# Substitutions in a nanobody against a cupin domain-containing protein

The target is a cupin domain-containing protein from Rhizobium leguminosarum.

Target sequence: MATALKVELASLRQGDGLTAAFEGRAHEAPVSFFEVDMKEGGSVPLHRHPYAELWIVADGEVAFTVDGESGPARIGEVVIVPAGIAHCFQNTGRGRLQMTCIHASDTFITEWL

Starting nanobody, numbered sequentially along the chain: QVQLVESGGGLVQTGDSLRLSCAASGRTFGIYSMGWFRQAPGKERELVAAIFFFGGDEYYADFAKGRFTISRDNAKNMLYLRMSSLKPEDTAVYYCAASRNPGGKFDVGTVDYWGQGTQVTVSS

Backbone model:
């Protein structure tokens, strides 16, 4: 019978920021994720990964650009970013954006554009 | 391999402003934080300011708040530190730094790439 392992998200935050980063390689897990917590007006510049990424909006509203096509995403929606496709996003809602970004890799590989 | 090259240091007077630049070259894959450290003679290297990849979050040491501004130009692979209201105690070698570690603190132990440093000297 396997015993559950737990990791506190607070221990995974980048510096003094609220976004947490989980890299599955350190935990023998085949996926990685960012637990995004982003202030109003915050953004992530254009980048891409060699793997697919999924975004699940938990609270707030995000404006994205994926492969040059823009749109909003809101609570209850999943955004799918295919491998190799350039993308960026911005918190265009009122208040903080909370979103899980799941990377189909046990380690983060990010190319800035 | 990432190379970091600082510029913009020099001798200035109390109250002056100065902008430091850091050019990043090579493959910058997986760089999640960048920042500036400084080291005064006989002191340990200390974090001045950092900018993180996600969230637009910036960190400033207490002595830097209100006087220094960090910024990044991703298209040019440049990191900047604008320093204003400079004081003699700001005299130090300033280092550009980058980390591939997406988690944890940005401190001396987590830095993967260092520049050679640029001297800032603030006279009375």
């Amino acid at each position: 019978m396997a015993t559950a392992l737990k990791v506190e998200l607070a221990s995974l935050r980048q510096g003094d920021g609220l976004t947490a980063a989980f890299e599955g390689r350190a935990h023998e897990a085949p996926v990685s994720f960012f637990e995004v917590d982003m202030k109003e007006g915050g953004s992530v510049p254009l980048h891409r990964h060699p793997y697919a990424e999924l975004w699940i909006v938990a609270d707030g509203e995000v404006a994205f650009t994926v492969d040059g096509e823009s749109g909003p995403a809101r609570i209850g929606e999943v955004v799918i970013v295919p491998a190799g496709i350039a993308h960026c996003f911005q918190n265009t809602g009122r208040g903080r954006l909370q979103m899980t970004c799941i990377h189909a890799s046990d380690t983060f590989i990010t190319e800035w554009l | 391999q990432v190379q970091l090259v600082e510029s913009g240091g020099g001798l200035v007077q109390t109250g002056d402003s100065l902008r430091l630049s850091c050019a990043a070259s090579g493959r910058t894959f997986g760089i999640y934080s960048m920042g500036w450290f400084r080291q005064a003679p006989g002191k340990e290297r200390e974090l001045v300011a950092a900018i993180f990849f996600f969230g637009g979050d910036e960190y400033y040491a207490d002595f830097a708040k209100g006087r220094f501004t960090i910024s990044r130009d991703n298209a040019k692979n440049m990191l900047y530190l604008r320093m204003s209201s400079l004081k003699p105690e700001d005299t130090a070698v300033y280092y550009c730094a980058a980390s591939r570690n997406p988690g944890g603190k940005f401190d001396v132990g987590t830095v993967d790439y260092w520049g050679q440093g640029t001297q800032v000297t603030v006279s009375s």

All structures and effects described here come from computation, not from experiment.

## Trial 1: F52I/Y59R

F52I/Y59R is predicted to be very harmful. In the starting CDR2, Phe52 rests against target Gln14 and Gly15, and Tyr59 against target Asp16. The variant cannot be placed reliably on the target. This loop may suit flat aromatic rings, though either substitution could be responsible.

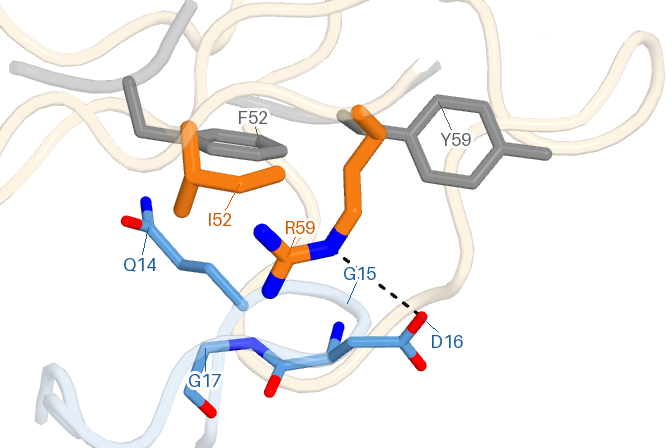
F52I/Y59R, with old side chains in gray, new ones in orange, and target Gln14 through Gly17 in blue. In every panel, a dashed line is a polar contact in that particular model; the text follows the consensus of the predictions, so the two can differ.

## Trial 2: G104D

G104D gives a much poorer predicted binder. Gly104 in CDR3 forms backbone hydrogen bonds with target Arg13 and Gly15, and no dependable complex emerges with aspartate. In this parent sequence, the close approach may leave little room for a charged side chain.

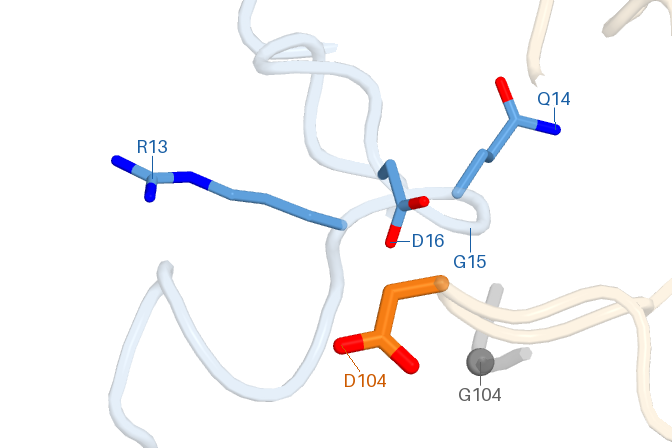
G104D overlaid on the parent's pose, beside target Arg13 through Asp16.

## Trial 3: N101K/K105R

N101K/K105R is predicted to be helpful, and the variant becomes the parent sequence. In CDR3, Asn101 grazes target Gln14, whereas Lys101 has no consistent partner. Position 105 stays positive and trades a faint contact with target Gly15 for one with Arg13.

The clearer gains lie elsewhere: binder Ile31 makes a backbone hydrogen bond to target Trp112, binder Tyr32 packs against that tryptophan, and binder Pro102 meets target Glu23. The benefit may therefore be indirect, and cannot be assigned to either substitution alone.

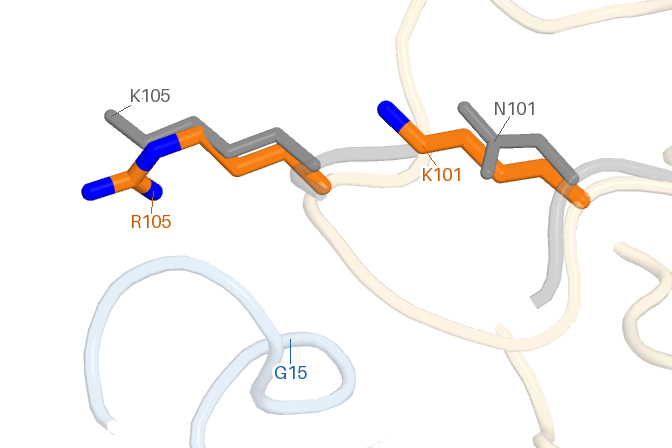
N101K/K105R near target Gly15.

## Trial 4: F54R/Y59H

With F54R/Y59H, the nanobody is a far poorer predicted binder. Its Phe54 sits among target Thr19, Phe34, Val36, Val44 and Phe89, while its Tyr59 lies against target Asp16. The variant's placement is uncertain. Burying arginine's charge in that largely hydrophobic pocket is a likely cost, although His59 may contribute.

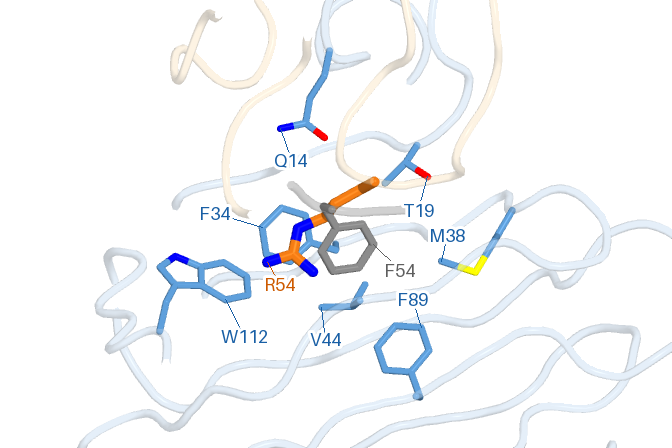
F54R with target residues including Thr19, Phe34, Val44 and Phe89.

## Trial 5: D57S/G103V

The D57S/G103V pair is predicted to do considerable harm. Binder Asp57 only brushes target Gln14, Gly17 and Leu18, and binder Gly103 skims target Leu12 through Gln14 and Ala21. No convincing complex remains. Branched valine could crowd CDR3, but such light contacts do not settle the cause.

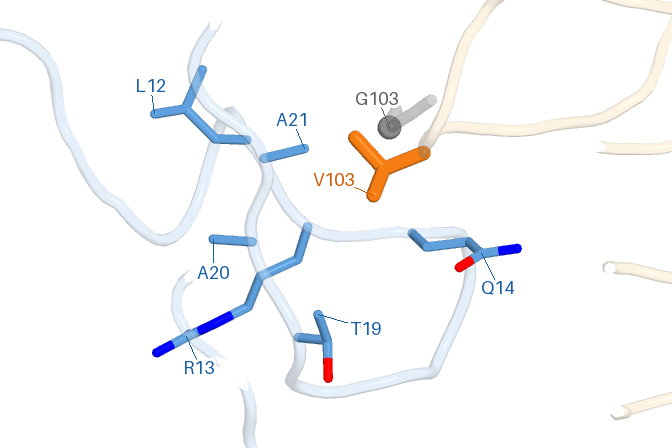
G103V beside target Leu12 through Gln14 and Thr19 through Ala21.

## Trial 6: I31R

I31R makes a better predicted binder and is carried forward. In CDR1, the backbone hydrogen bond from Ile31 to target Trp112 gives way to packing by Arg31, whose long chain and flat, charged tip are well suited to an aromatic ring.

The nanobody also shifts. Its Leu47 and Phe53 now reach target Gln14 and Pro45, respectively, and its Gly56 backbone bonds to target Lys39. In exchange, binder Phe29 leaves target Glu111, and binder Gly30 and Tyr32 lose hydrogen bonds to target Thr110. The gain may reflect this whole rearrangement.

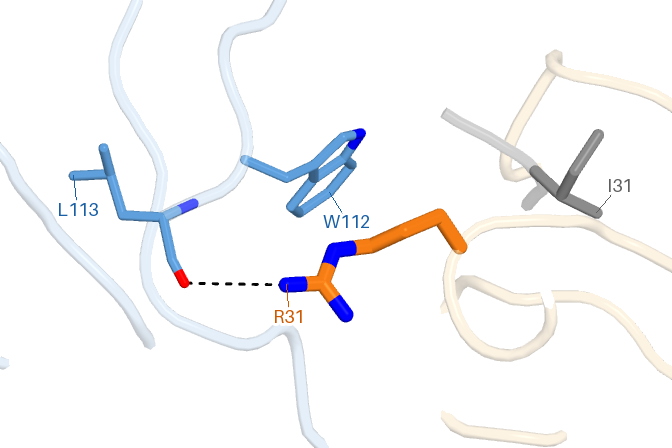
I31R near target Trp112 and Leu113, with the previous binder overlaid on the new pose.

## Trial 7: F54M

F54M is predicted to be strongly harmful. Binder Phe54 nestles among target Thr19, Phe34, Val36, Met38 and Val44, and methionine leaves the docking unresolved. Hydrophobicity alone seems insufficient: the pocket probably prefers a broad, rigid ring to a flexible chain.

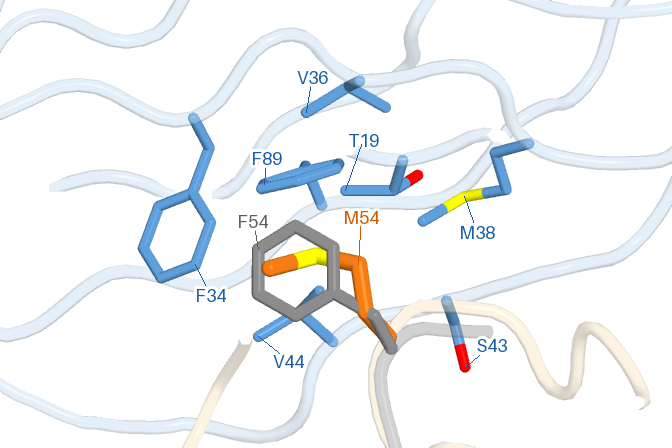
F54M among target residues including Thr19, Phe34, Val36, Met38 and Val44.

## Trial 8: E58M

E58M yields a much poorer predicted binder. Glu58 in CDR2 has only a glancing contact with target Leu18, and the variant has no trustworthy placement. The contacts do not explain so large an effect.

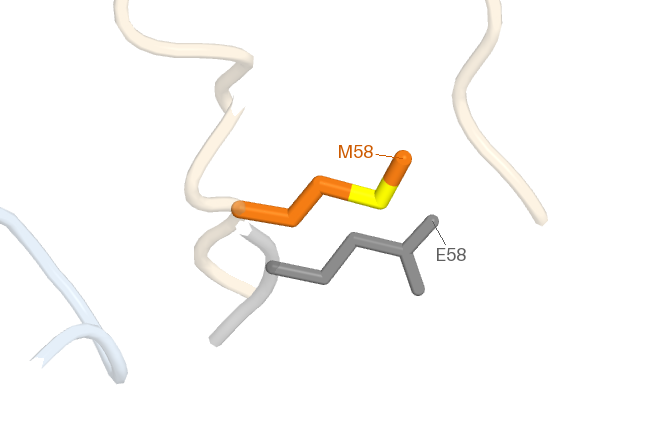
E58M, with no target residue close enough to draw.

## Trial 9: R105I/F106M

R105I/F106M is predicted to be highly harmful. Binder Arg105 lies along target Ser11 through Gln14 and hydrogen bonds to the Arg13 backbone, while the backbone of binder Phe106 bonds to target Gln14. Neither replacement keeps a consistent contact. Isoleucine lacks arginine's reach and side-chain hydrogen bond donors, which may explain part of the loss.

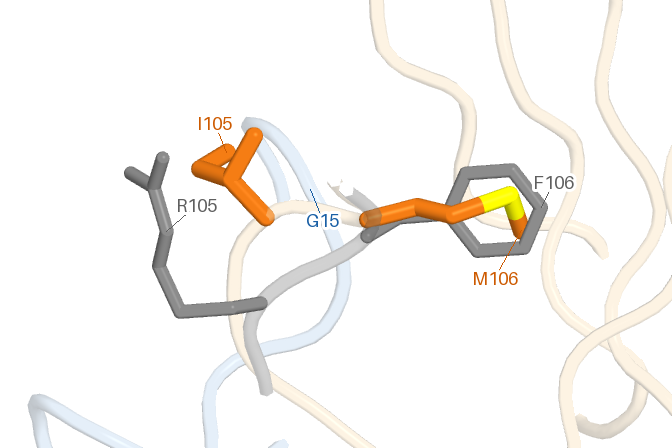
R105I/F106M near target Gly15, with the parent overlaid on the new pose.

## Trial 10: G55T

The G55T variant is a far poorer predicted binder. Gly55 in CDR2 pairs backbone to backbone with Ser43 on a target strand. Thr55 instead hydrogen bonds to target Gln14 and touches Thr19, with the nanobody docked differently. The original pairing probably depends on glycine's small size or backbone freedom.

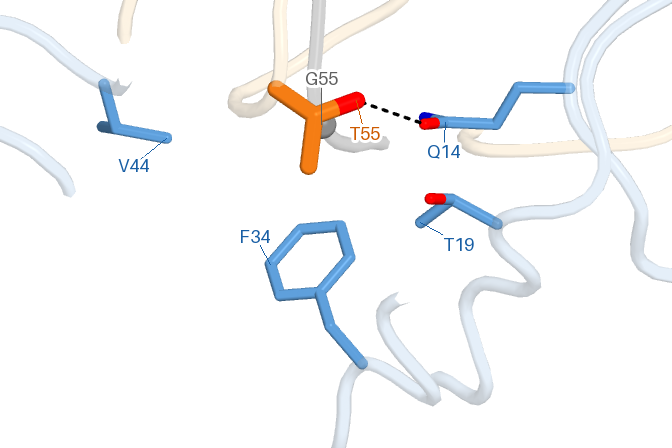
G55T near target Gln14, Thr19, Phe34 and Val44, with the parent overlaid on the new pose.

## Trial 11: F106P

F106P is predicted to be very harmful. Binder Phe106 hydrogen bonds to target Gln14 through its backbone, and the proline variant finds no reliable fit. Proline has no amide hydrogen and restricts the chain, so it could break that bond or distort CDR3.

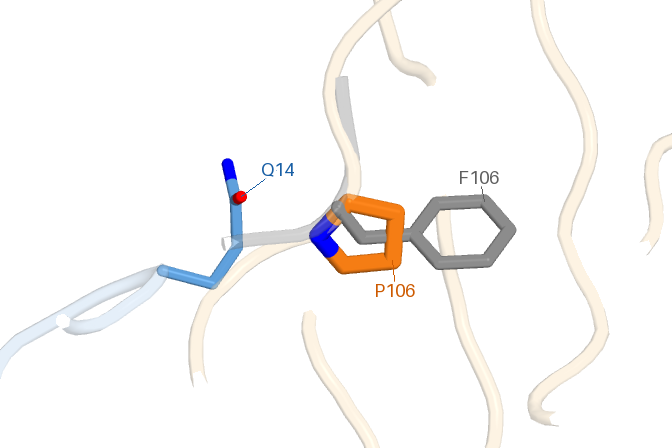
F106P overlaid on the parent's pose, beside target Gln14.

## Trial 12: R105D

R105D produces a much poorer predicted binder. Where binder Arg105 runs along target Ser11 through Gln14, aspartate gives no well-defined complex. Its short, negative side chain cannot donate a hydrogen bond to the backbone of target Arg13, a plausible reason for the loss.

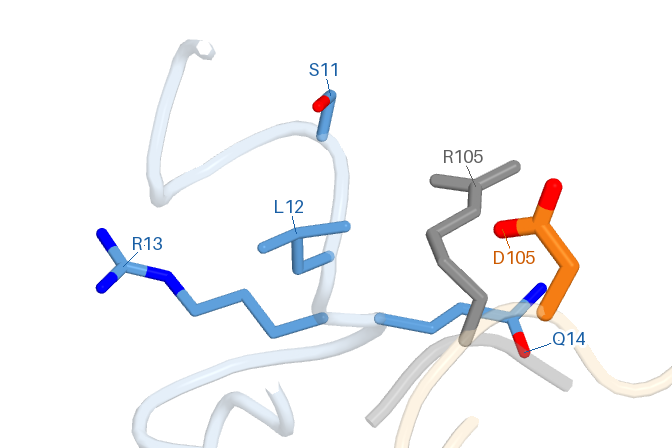
R105D beside target Ser11 through Gln14.

## Trial 13: F54V/D57L

For F54V/D57L, the prediction is severe harm. Valine shrinks the side chain that fills the pocket around target Phe34 and Val44. Leucine replaces binder Asp57, which now packs against target Leu18, Met38 and Lys39, bonds to the Lys39 backbone and forms a salt bridge with target Arg96. The variant's position is unclear, and either loss might suffice.

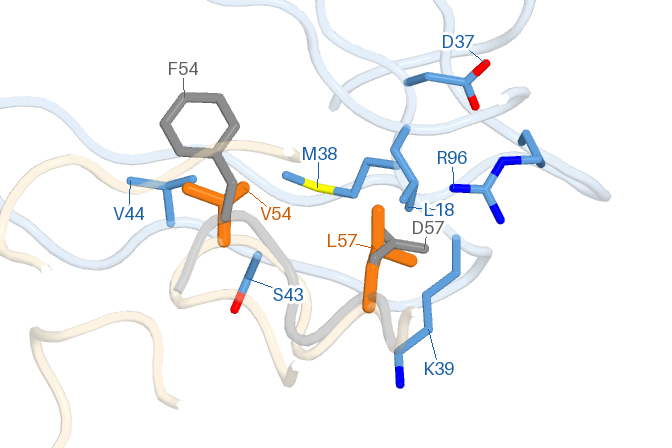
F54V/D57L overlaid on the parent's pose, near target Leu18, Lys39, Val44 and Arg96.

## Trial 14: G103M

G103M leaves a far poorer predicted binder. Binder Gly103 lightly touches target Thr19, Ala21 and Phe34, and the larger methionine manages only faint contact with target Gln14 and Ala21. Meanwhile, binder Lys101 loses the salt bridge it makes with target Glu23 in the current parent sequence, and binder Pro102 leaves target Phe34. The added bulk seems to displace its neighbors.

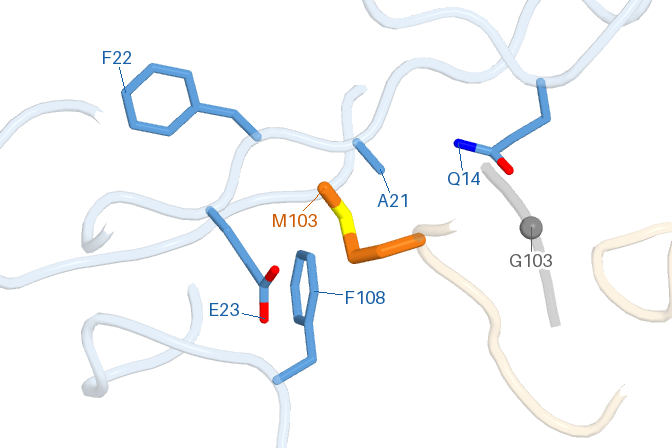
G103M near target Gln14, Ala21 and Glu23, with the parent overlaid on the new pose.

## Trial 15: G56I/R105Y

G56I/R105Y is predicted to be strongly harmful. The nanobody docks differently, exchanging its Gly56 backbone bond to target Lys39 for Ile56 packing against target Thr19, Val36, Met38 and Val44. Binder Tyr105 merely grazes target Gln14, giving up arginine's extended contact. Isoleucine may compete for the pocket used by binder Phe54, but the substitutions are not tested separately.

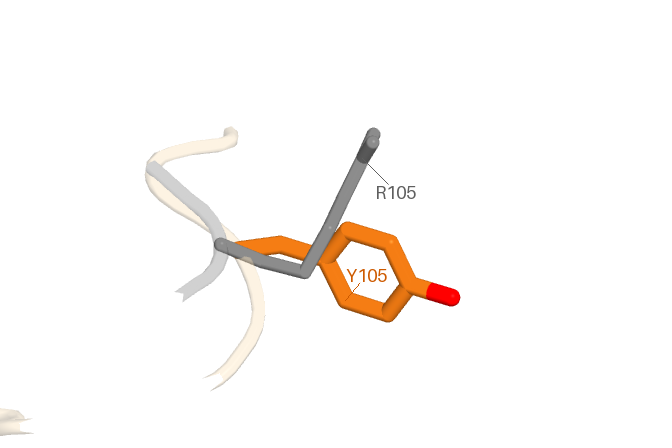
R105Y, with the parent overlaid on the new pose and no target residue close enough to draw.

## Trial 16: R105T

With R105T, the design is a much poorer predicted binder. It cannot be docked with confidence. Threonine can donate a hydrogen bond, but is probably too short to reproduce arginine's bond to the target Arg13 backbone and its packing along target Ser11 through Gln14.

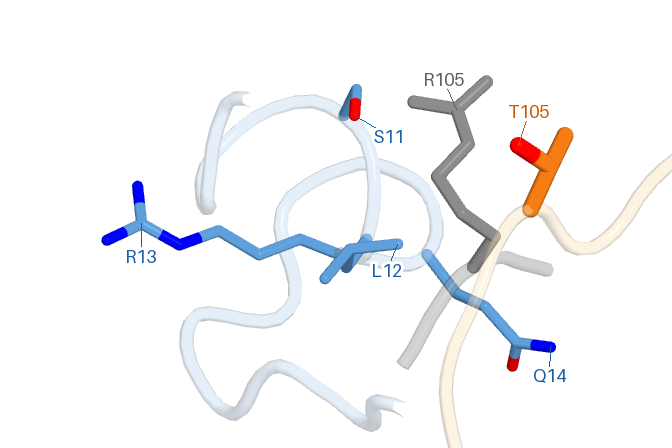
R105T beside target Ser11 through Gln14.

## Trial 17: D57N

D57N is predicted to be highly harmful. Binder Asp57 engages the target's Lys39 backbone and Arg96 side chain, and asparagine leaves no convincing arrangement. Because the size is nearly unchanged while the charge disappears, the salt bridge is likely to matter.

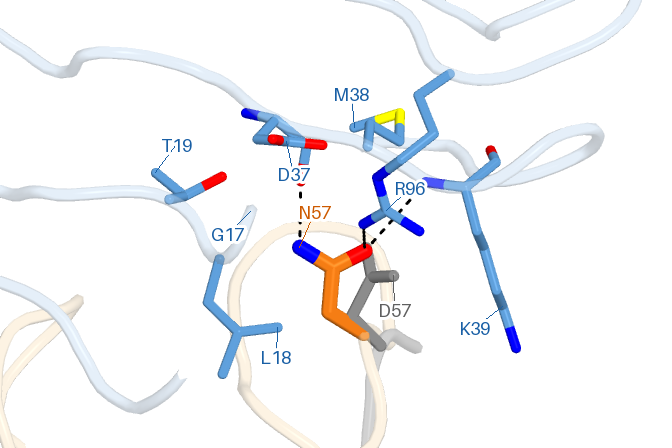
D57N with target residues including Leu18, Met38, Lys39 and Arg96.

## Trial 18: G104D

G104D is predicted to be helpful and joins the parent sequence. Binder Gly104 by now pairs with the backbone of target Thr19. Asp104 keeps that pairing, adds one with target Gln14, packs against target Leu18 and Thr19, and uses its side chain to bond to the Thr19 backbone.

Binder Phe54 trades target Thr19 for Trp112, and binder Pro102 gains target Ala21 and Phe108. Binder Lys101 loses its salt bridge to target Glu23, and binder Arg105 stops packing against target Ser11.

The same substitution is predicted to be very harmful in trial 2. The intervening substitutions and shift appear to have moved position 104 to where a carboxylate has room and a partner.

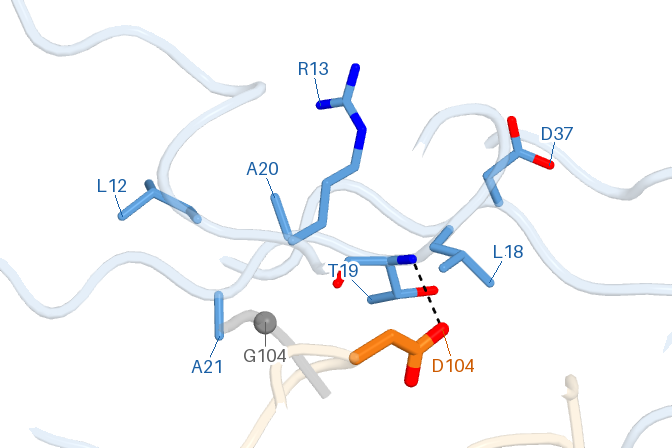
G104D with target residues including Arg13, Leu18, Thr19 and Ala21.

## Trial 19: G55F/R105Y

G55F/R105Y gives a far poorer predicted binder. In a different docking arrangement, binder Phe55 enters the pocket around target Phe34, Val44 and Phe89, abandoning glycine's pairing with target Ser43. Binder Tyr105 has no lasting contact, whereas arginine bonds to the target's Ser11 backbone and packs against its Leu12 and Arg13. The new hydrophobic contacts apparently cannot repay these losses.

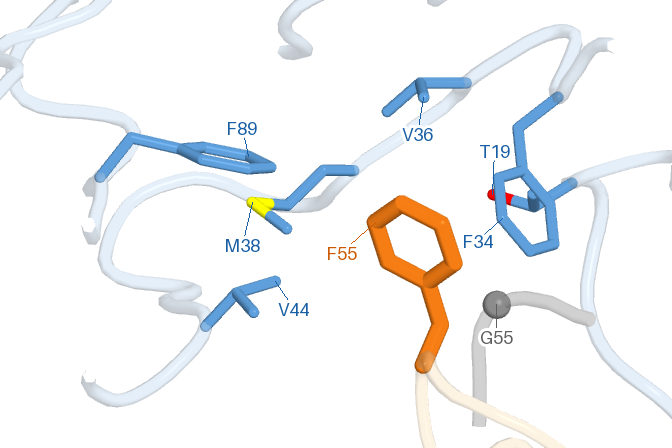
G55F near target Phe34, Val44 and Phe89, with the parent overlaid on the new pose.

## What the predictions favor

The best design carries I31R/N101K/G104D/K105R and is a far better predicted binder than the start.

Final sequence: QVQLVESGGGLVQTGDSLRLSCAASGRTFGRYSMGWFRQAPGKERELVAAIFFFGGDEYYADFAKGRFTISRDNAKNMLYLRMSSLKPEDTAVYYCAASRKPGDRFDVGTVDYWGQGTQVTVSS

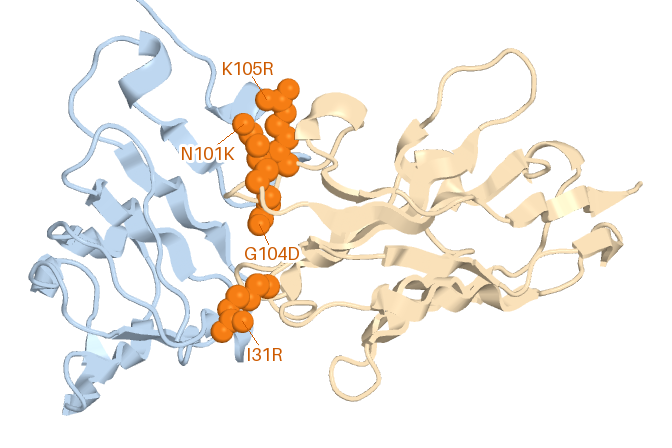
The final complex, with the target pale blue, the binder pale orange and the substituted side chains as orange spheres.

The predictions favor an aromatic CDR2. Binder Phe54 sits against target Phe34, Val44 and Trp112, binder Phe53 against target Pro45 and Trp112, and binder Phe52 and Tyr59 against target Gln14. Glycines at 55 and 56 let the binder's backbone bond to target Ser43 and Lys39, and a negative Asp57 meets target Arg96. In CDR1, the long Arg31 covers target Trp112 and bonds to the Leu113 backbone.

In CDR3, they favor Pro102 against target Ala21, Phe34 and Phe108, followed by a small Gly103. Binder Asp104, Arg105 and the Phe106 backbone then supply hydrogen bonds along the target's Ser11 to Thr19 stretch, with aspartate favored only in the later background.

The substitutions to avoid, by these predictions, are those that remove the ring at 54, add bulk at 55 or 103, neutralize 57, replace arginine at 105, or introduce methionine at 58 or proline at 106.